# Mutating a nanobody against a bacterial hydrolase

The starting design is a 126-residue nanobody with no well-defined position on its target, a bacterial hydrolase (possibly just one domain of it). Structures and binding changes alike are computed, not measured, and reflect how a prediction model judges each variant's interface.

Target: MRITREHSLGLIVDIQERLLPHIHNHEVLERNTILLIRGLQILKVPLTVTEQYPKGLGGTVEPVKKWLETDEFIEKTAFSCCDEPRFAEKLNLMSKRFVMIAGIEAHVCVLQTALDLLANGYQPVVVTDCVGSRKEGDRDIALRRMIQEKVLLTTTESILFELARVSGTDAFKAISRLVK

Starting nanobody: QVQLVESGGGLVQAGGSLRLSCAVSGRTSSTLRAGWFRQAPGKEREFVATIQWFAGFTLYADSVKGRFTISRDTAKNMVFLQMNSLKIEDTALYYCAVNTRLTSVSIQRPEAYNYWGQGTQVTVSS

Co-folded model of the target and the binder:
């Protein structure tokens, strides 16, 4: 099934000051997440951002935060975003079928959120070059479980071009320049 | 509190059509999804169809695909089930259901829905 920008939202999970430095390959993850954020905003795909217990774990890291157009970050103490009432309310009001997911940790908050989204009739689309865990093995097993559970997997460049749909538009040119 | 009242059931010949309605009242602003389930005598309640409240995306049981259509009117807080090409095995008590909270249980299972109507009988004769 083809993913369309009018039916999509982006979800950026817990990319926080005291979590990100411990993530395997975090510099690449941060760079790819910035590309994803910039691309989704060019395409007018709305974004939602979560933070796990930011009083203790800090806020969304500045290199990511400065690219975010949204001024609302949803704080949670549950691992699944779906167990946070404010996220559930926003998800219902936005009424998007496809949820692009980036963030950390792949085997905890990302996995549990993706499974809960499926249970509730949404289609999670995990952007694999934008998710990570402290240990690479935990990420790899989480992705395998996501495949088994029928979570869709993609990459930053792949999803941005899938949403852009056609070449030659201003949006396509902006996406093409961004990912080069 | 949410209250659900089904209507439109009745007796119909095989091959015929019926349209079920469900009025949703009370605290309706939190509705996330609506569905139809059915229960034949001596059987467990089985999934028929479900619809996301605002987005309108639908899912159907294999046994009713192409014959039944679920819809809703969010302004009037109504849920509908259009049943075409009815078969004798469609005979059952039909229940309307909604959920108001995200769940970790499949939306095809009755446990995913926290408010239920009393049911309306559909009887298909040969």
């Amino acid at each position: 099934m083809r993913i369309t920008r009018e039916h999509s939202l982006g979800l950026i999970v817990d990319i926080q000051e005291r979590l990100l430095p411990h993530i395997h390959n975090h510099e690449v993850l941060e760079r790819n997440t910035i590309l994803l954020i910039r691309g989704l905003q060019i395409l007018k795909v709305p974004l939602t951002v979560t933070e796990q217990y930011p009083k203790g774990l800090g806020g969304t890291v500045e290199p990511v935060k400065k690219w975010l157009e949204t001024d609302e970050f949803i704080e949670k103490t549950a691992f699944s975003c779906c167990d946070e009432p404010r996220f559930a309310e926003k998800l219902n009001l936005m009424s998007k079928r496809f949820v692009m997911i980036a963030g950390i940790e792949a085997h905890v908050c990302v996995l549990q959120t993706a499974l809960d989204l499926l249970a509730n009739g949404y289609q999670p689309v995990v952007v694999t070059d934008c998710v990570g865990s402290r240990k690479e093995g935990d990420r790899d097993i989480a992705l395998r479980r996501m495949i088994q559970e029928k979570v869709l997997l993609t990459t930053t460049e792949s999803i941005l071009f899938e949403l852009a749909r056609v070449s030659g538009t201003d949006a396509f040119k902006a996406i093409s320049r961004l990912v080069k | 509190q949410v209250q659900l009242v089904e209507s439109g059931g009745g007796l119909v010949q095989a091959g015929g059509s019926l349209r079920l309605s469900c009025a949703v009242s009370g605290r309706t602003s939190s509705t996330l999804r609506a569905g139809w389930f059915r229960q034949a005598p001596g059987k467990e309640r089985e999934f028929v169809a479900t619809i996301q409240w605002f987005a309108g995306f639908t899912l159907y049981a294999d046994s009713v695909k192409g014959r039944f259509t679920i819809s809703r009117d969010t302004a009037k807080n109504m849920v509908f089930l259009q049943m075409n090409s009815l078969k004798i095995e469609d005979t059952a008590l039909y229940y309307c259901a909604v959920n108001t909270r995200l769940t970790s249980v499949s939306i095809q299972r009755p446990e995913a829905y926290n408010y239920w109507g009393q049911g309306t009988q559909v009887t298909v004769s040969s």

Numbering is sequential along each chain, with no antibody scheme applied. Every mutation is in the nanobody, and each mutant is built on and compared with the running best.

## 1. Ile107Tyr

Q: Ile107, in the CDR3 loop, has no reliable target partner. What does Ile107Tyr do?

A: The calculation disfavors it. With the larger, aromatic side chain, the nanobody's placement stays uncertain, so no contact explains the result.

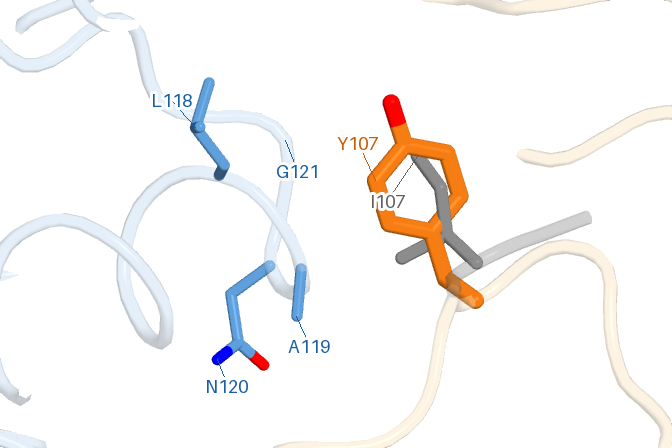
Ile107Tyr with target Leu118, Ala119, Asn120 and Gly121, showing the old side chain in gray, the new in orange and target residues in blue. Dashes in these pictures mark polar contacts in a single prediction; a bond that most other predictions lack is treated as absent in the text.

## 2. Leu102His

Q: The contacts of CDR3's Leu102 are also undefined. How does the more polar Leu102His fare?

A: It is disfavored, and the nanobody still finds no settled position.

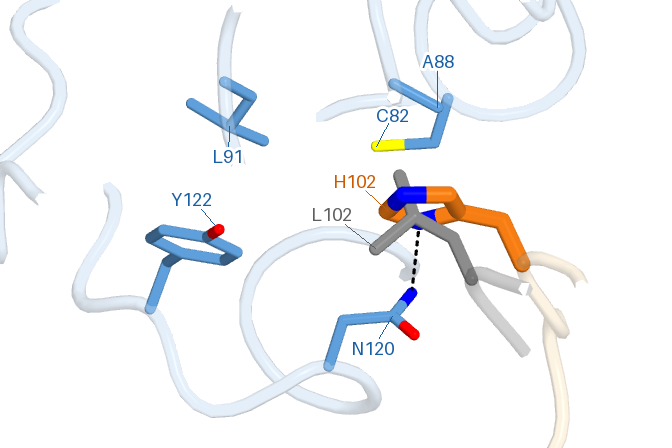
Leu102His with target Cys82, Ala88, Leu91, Asn120 and Tyr122.

## 3. Thr103Gln

Q: Next along CDR3, Thr103 has no dependable contact. What comes of Thr103Gln?

A: This mutant is disfavored. Glutamine offers hydrogen bonds at longer reach, but no trustworthy interface emerges.

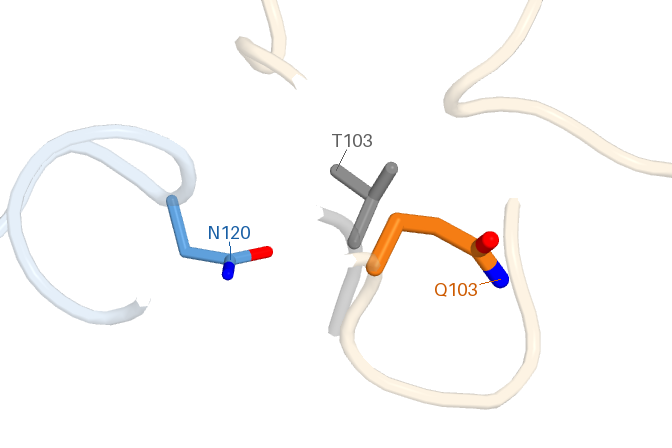
Thr103Gln with target Asn120.

## 4. Leu102Gly

Q: Leu102Gly removes a side chain whose partners are unknown. What is the effect?

A: The calculation disfavors the removal, and the pose remains unresolved. Glycine may loosen the loop, though that is conjecture.

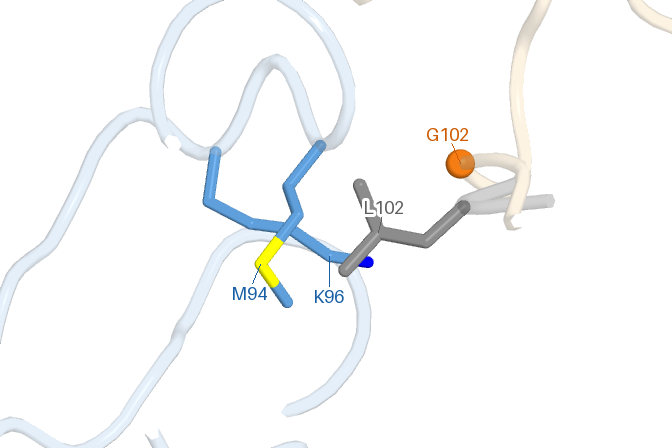
Leu102Gly with target Met94 and Lys96, the old binder laid onto the new pose.

## 5. Leu102Tyr

Q: At the same unplaced leucine, how does Leu102Tyr compare?

A: It is disfavored too. The hydroxyl-bearing ring brings no dependable pose from which to read a cause.

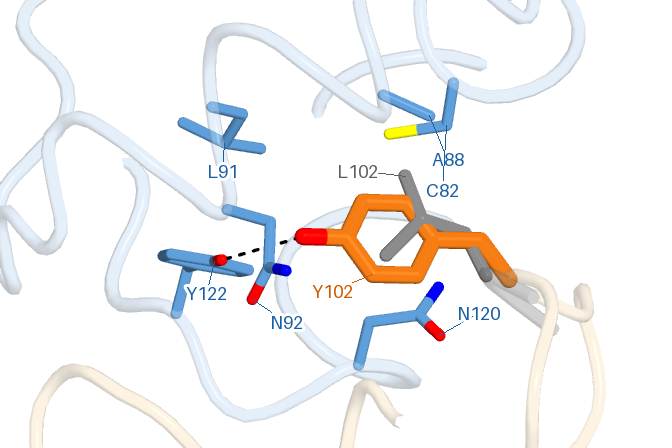
Leu102Tyr with target Cys82, Ala88, Leu91, Asn92, Asn120 and Tyr122.

## 6. Thr103Tyr

Q: Thr103 still lacks a defined partner. What happens with the bulkier Thr103Tyr?

A: The calculation disfavors it, again without a clear docking site. The starting design remains the running best.

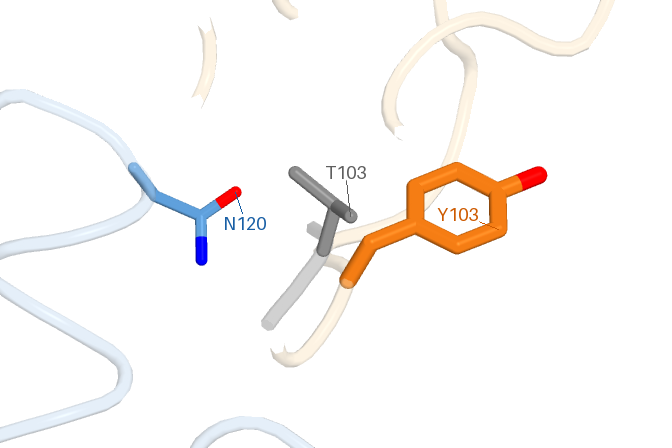
Thr103Tyr with target Asn120.

## 7. Gln52Ile

Q: In CDR2, Gln52 has no established contact. What does Gln52Ile change?

A: It is favored and becomes the running best. The nanobody now has a defined pose, with Ile52 grazing target Asn120, Gly121 and Tyr122, where a helix gives way to a loop. Such light contact hardly explains the gain; the branched isoleucine may help shape CDR2.

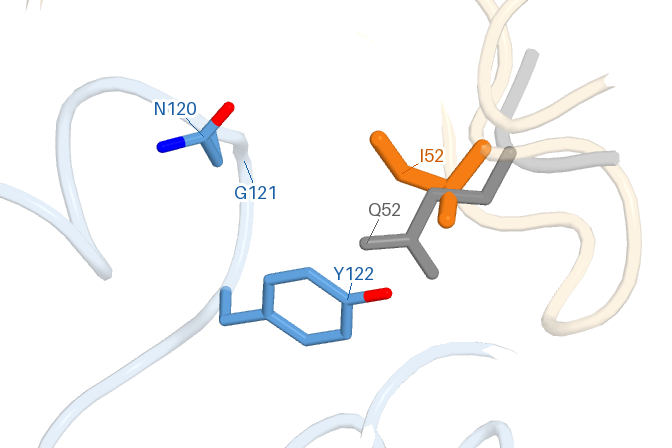
Gln52Ile with target Asn120, Gly121 and Tyr122.

## 8. Phe57Tyr

Q: Phe57 in CDR2 rests against target loop residues Arg97 and Tyr122. How does Phe57Tyr do?

A: The calculation is indifferent, so phenylalanine stays. Tyrosine keeps the Arg97 packing and hydrogen-bonds to target His7 and the Arg97 backbone, but loses the Tyr122 contact. The gains and loss may cancel.

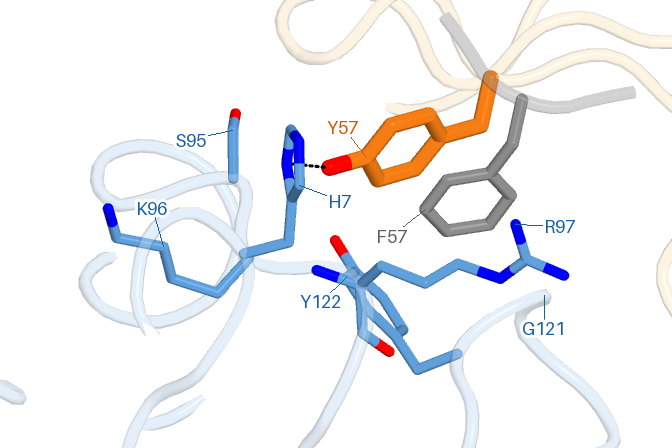
Phe57Tyr with target His7, Arg97 and Tyr122.

## 9. Leu102His

Q: With Ile52 present, Leu102 lies against target helix residues Cys82, Ala88 and Asn120. What does Leu102His do in this setting?

A: It is strongly disfavored, and the defined pose disappears. Polar histidine probably suits this largely nonpolar patch poorly.

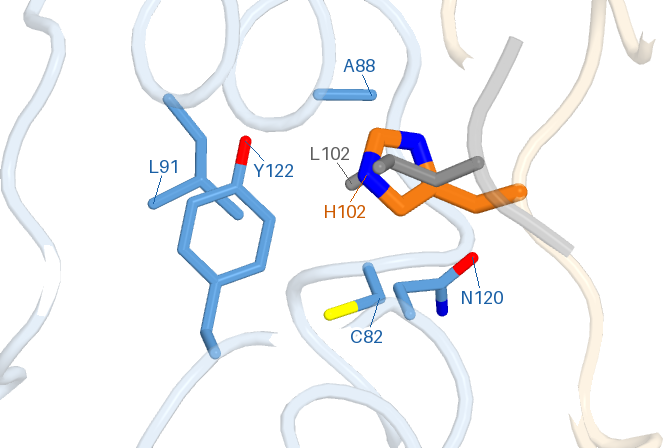
Leu102His with target Cys82, Ala88, Leu91, Asn120 and Tyr122.

## 10. Leu32Phe

Q: Leu32 in CDR1 leans on target Asn92, in a helix. What follows from Leu32Phe?

A: The calculation strongly favors it, making Leu32Phe/Gln52Ile the running best. The ring covers both Ala88 and Asn92. Elsewhere, the nanobody gains a backbone hydrogen bond from Thr31 to Asn92, a hydrogen bond from Arg33 to Tyr122, and packing of Phe54 against Leu93. Spanning a helical turn probably seats the neighboring residues better.

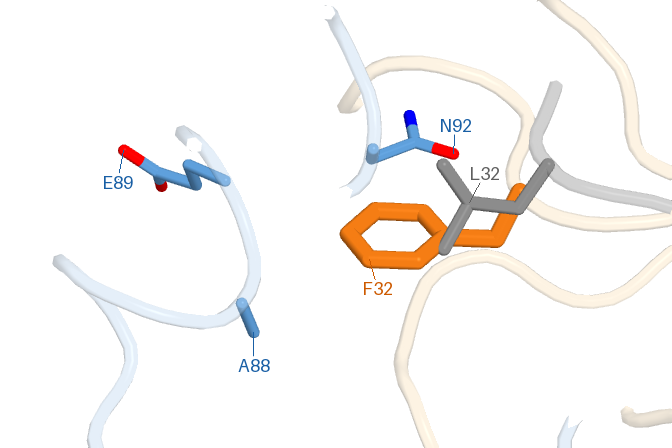
Leu32Phe with target Ala88, Glu89 and Asn92.

## 11. Arg101Leu

Q: Arg101 in CDR3 only brushes target Asn120. How does Arg101Leu fare?

A: It is strongly disfavored. Leucine makes no lasting target contact, and nanobody Arg33 loses its hydrogen bond and packing with Tyr122. Arginine's own slight contact cannot explain so large a drop; it may instead support the binding loops.

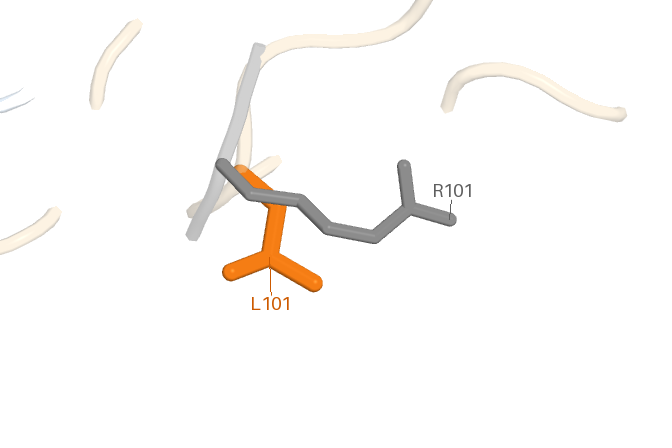
Arg101Leu, with no target residue near enough to draw.

## 12. Leu102Phe

Q: Leu102 still meets target Cys82, Ala88 and Asn120. What about Leu102Phe?

A: It is neither favored nor disfavored, and leucine is kept. Phenylalanine retains those partners and adds Leu91 and Tyr122. The patch seems to accept either hydrocarbon side chain without rewarding extra coverage.

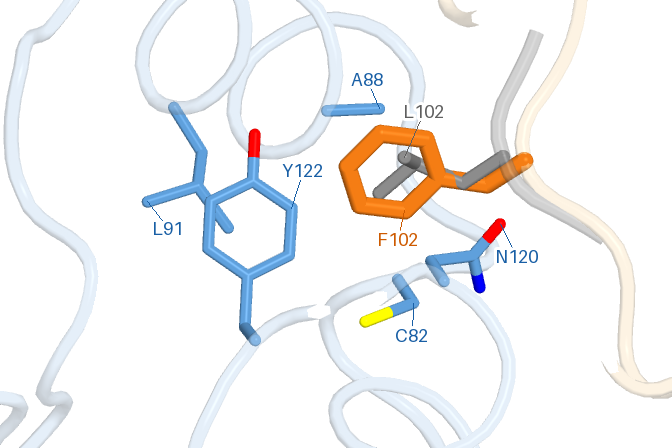
Leu102Phe with target Cys82, Ala88, Leu91, Asn120 and Tyr122.

## 13. Ile107Leu

Q: Ile107 now shares a backbone-to-backbone hydrogen bond with target Ala119 and sits against Asn120. What is the effect of its isomer, in Ile107Leu?

A: The calculation strongly disfavors the swap. Leucine still touches Asn120, but the backbone bond is gone. Isoleucine branches next to the main chain, unlike leucine or tyrosine, and may hold it in the shape that bond requires.

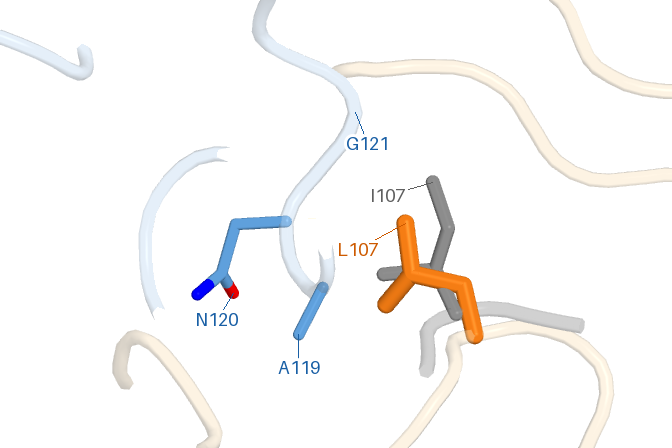
Ile107Leu with target Ala119, Asn120 and Gly121.

## 14. Arg33Ala

Q: Arg33 in CDR1 hydrogen-bonds to target Tyr122 and the Asn120 backbone, and packs against both residues. What does Arg33Ala do?

A: It is favored, and Leu32Phe/Arg33Ala/Gln52Ile becomes the running best. Alanine has no steady partner, so the contacts do not explain the gain. Perhaps confining a long, charged side chain costs more than its bonds repay. This also suggests that losing Arg33's contacts is not the main problem in mutant 11.

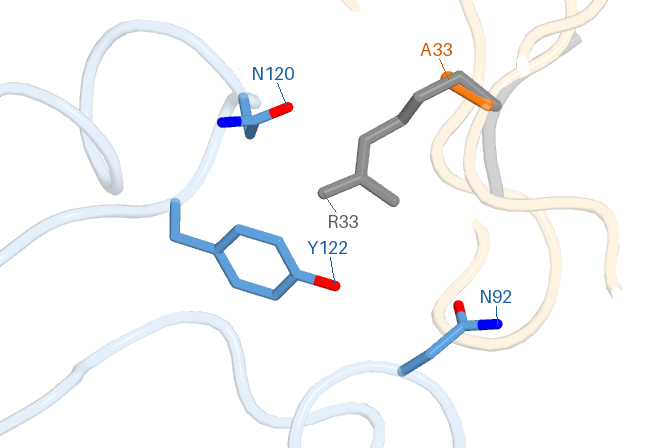
Arg33Ala with target Asn92, Asn120 and Tyr122.

## 15. Phe32Ser

Q: Phe32 covers target Ala88 and Asn92. How does Phe32Ser compare?

A: This mutant is strongly disfavored. Serine only skims Asn92, and new packing between nanobody Phe57 and target Gly121 does not compensate. Together with the leucine comparison, this suggests that the helix needs a broad nonpolar face against it.

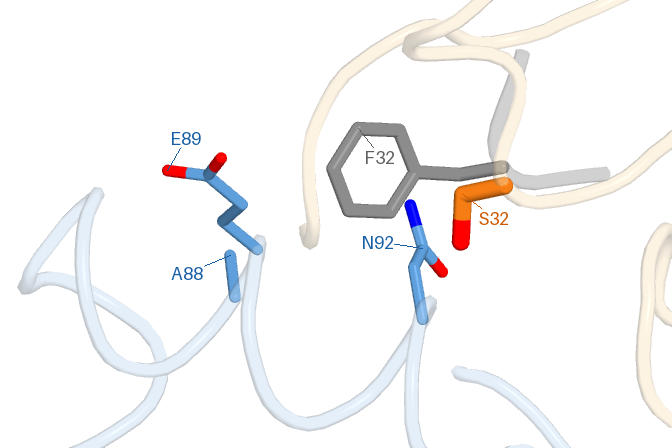
Phe32Ser with target Ala88, Glu89 and Asn92.

## 16. Ile52Arg

Q: Ile52 lightly touches target Asn120, Gly121 and Tyr122. What comes of Ile52Arg?

A: The calculation sees little difference, and isoleucine stays. Arginine hydrogen-bonds to Asn92, Tyr122 and the Asn120 backbone and packs against Tyr122, while nanobody Phe57 reaches Gly121. The cost of shedding water from the charge may offset these bonds.

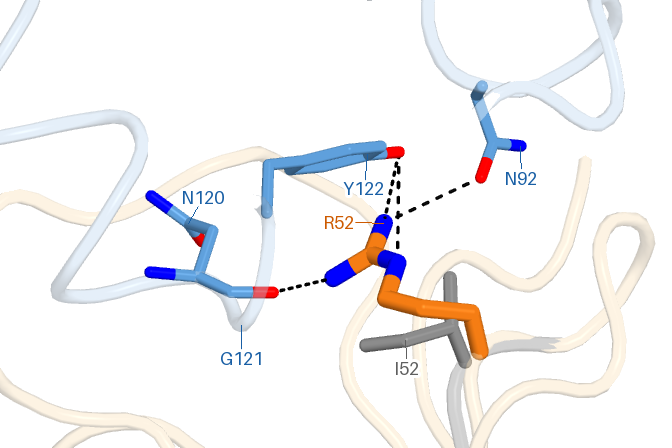
Ile52Arg with target Asn92, Asn120, Gly121 and Tyr122.

## 17. Ser106Arg

Q: Ser106 in CDR3 just reaches target Ala119. What happens with Ser106Arg?

A: The calculation strongly disfavors it. Arginine merely grazes Ala119 and Glu149, with no salt bridge to the glutamate. These contacts leave the drop unexplained, though added bulk beside Ile107 could strain the loop.

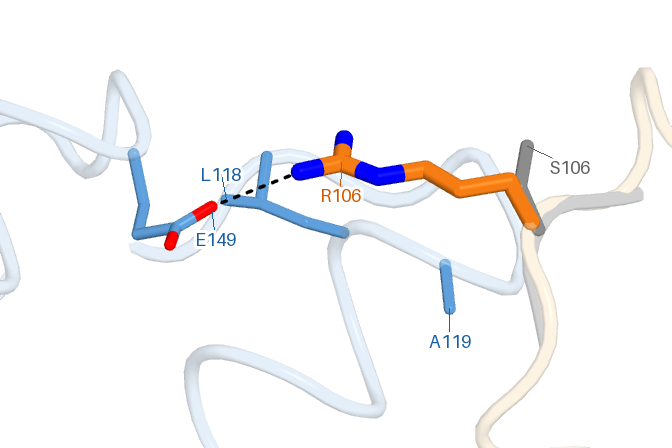
Ser106Arg with target Leu118, Ala119 and Glu149.

## 18. Ile52Leu

Q: Ile52 remains at the fringe of target Asn120, Gly121 and Tyr122. How does Ile52Leu fare?

A: The result is about level, so the running best stands. Leucine packs more fully against Gly121 and Tyr122. With arginine also tolerated, neither branching nor a nonpolar tip seems essential here, and the earlier advantage over glutamine remains unexplained.

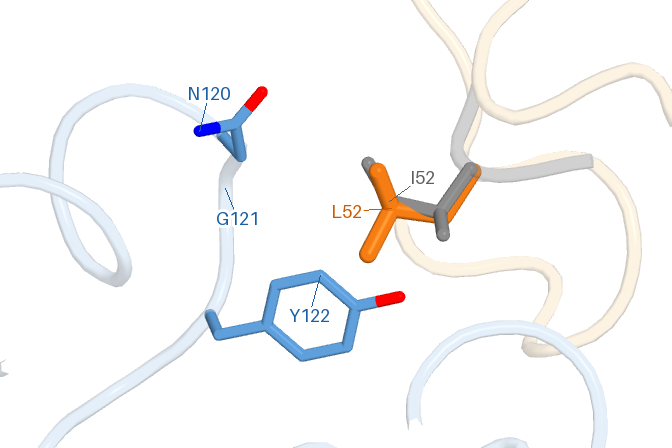
Ile52Leu with target Asn120, Gly121 and Tyr122.

## What this target wants

The best design overall is Leu32Phe/Arg33Ala/Gln52Ile. The calculation strongly favors it over the start and predicts its interface with confidence.

Final nanobody: QVQLVESGGGLVQAGGSLRLSCAVSGRTSSTFAAGWFRQAPGKEREFVATIIWFAGFTLYADSVKGRFTISRDTAKNMVFLQMNSLKIEDTALYYCAVNTRLTSVSIQRPEAYNYWGQGTQVTVSS

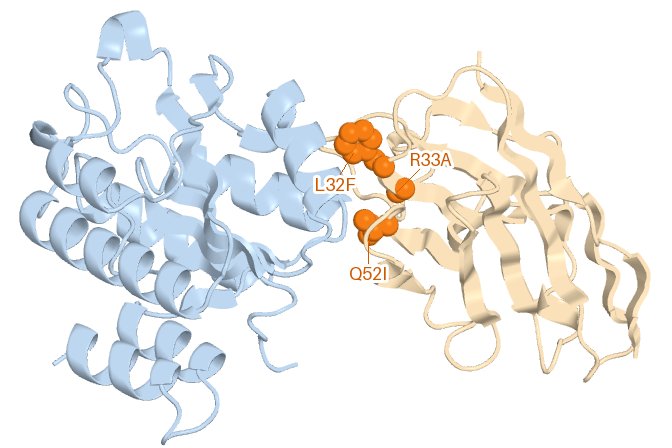
The final complex, with the target in pale blue, the nanobody in pale orange and the side chains that differ from the start as orange spheres.

The predictions favor nonpolar packing on the target's helices, supported by backbone hydrogen bonds. Nanobody position 32 does best with phenylalanine across target Ala88 and Asn92, while neighboring Thr31 bonds to Asn92 through its backbone. Position 102 suits leucine or phenylalanine against Cys82, Ala88 and Asn120. Isoleucine at 107 preserves the backbone bond to Ala119, and Thr103 adds one to Asn120.

In CDR2, Phe54 packs against target Asn92 and Leu93, and Ala55 against Ser95, though neither position is varied here. Position 57 takes phenylalanine or tyrosine against Arg97. Isoleucine is favored over glutamine at 52, and leucine or arginine serves about as well as isoleucine. Position 33 does better with small alanine than with arginine.

The predictions argue against serine at 32, histidine at 102, leucine at 107, and the mutations Arg101Leu and Ser106Arg, even though the original residues at 101 and 106 scarcely meet the target. Glycine or tyrosine at 102, glutamine or tyrosine at 103, and tyrosine at 107 are also disfavored, but only tested before a pose is established. Extra side-chain hydrogen bonds around Tyr122 and Arg97 bring no predicted gain in binding by themselves.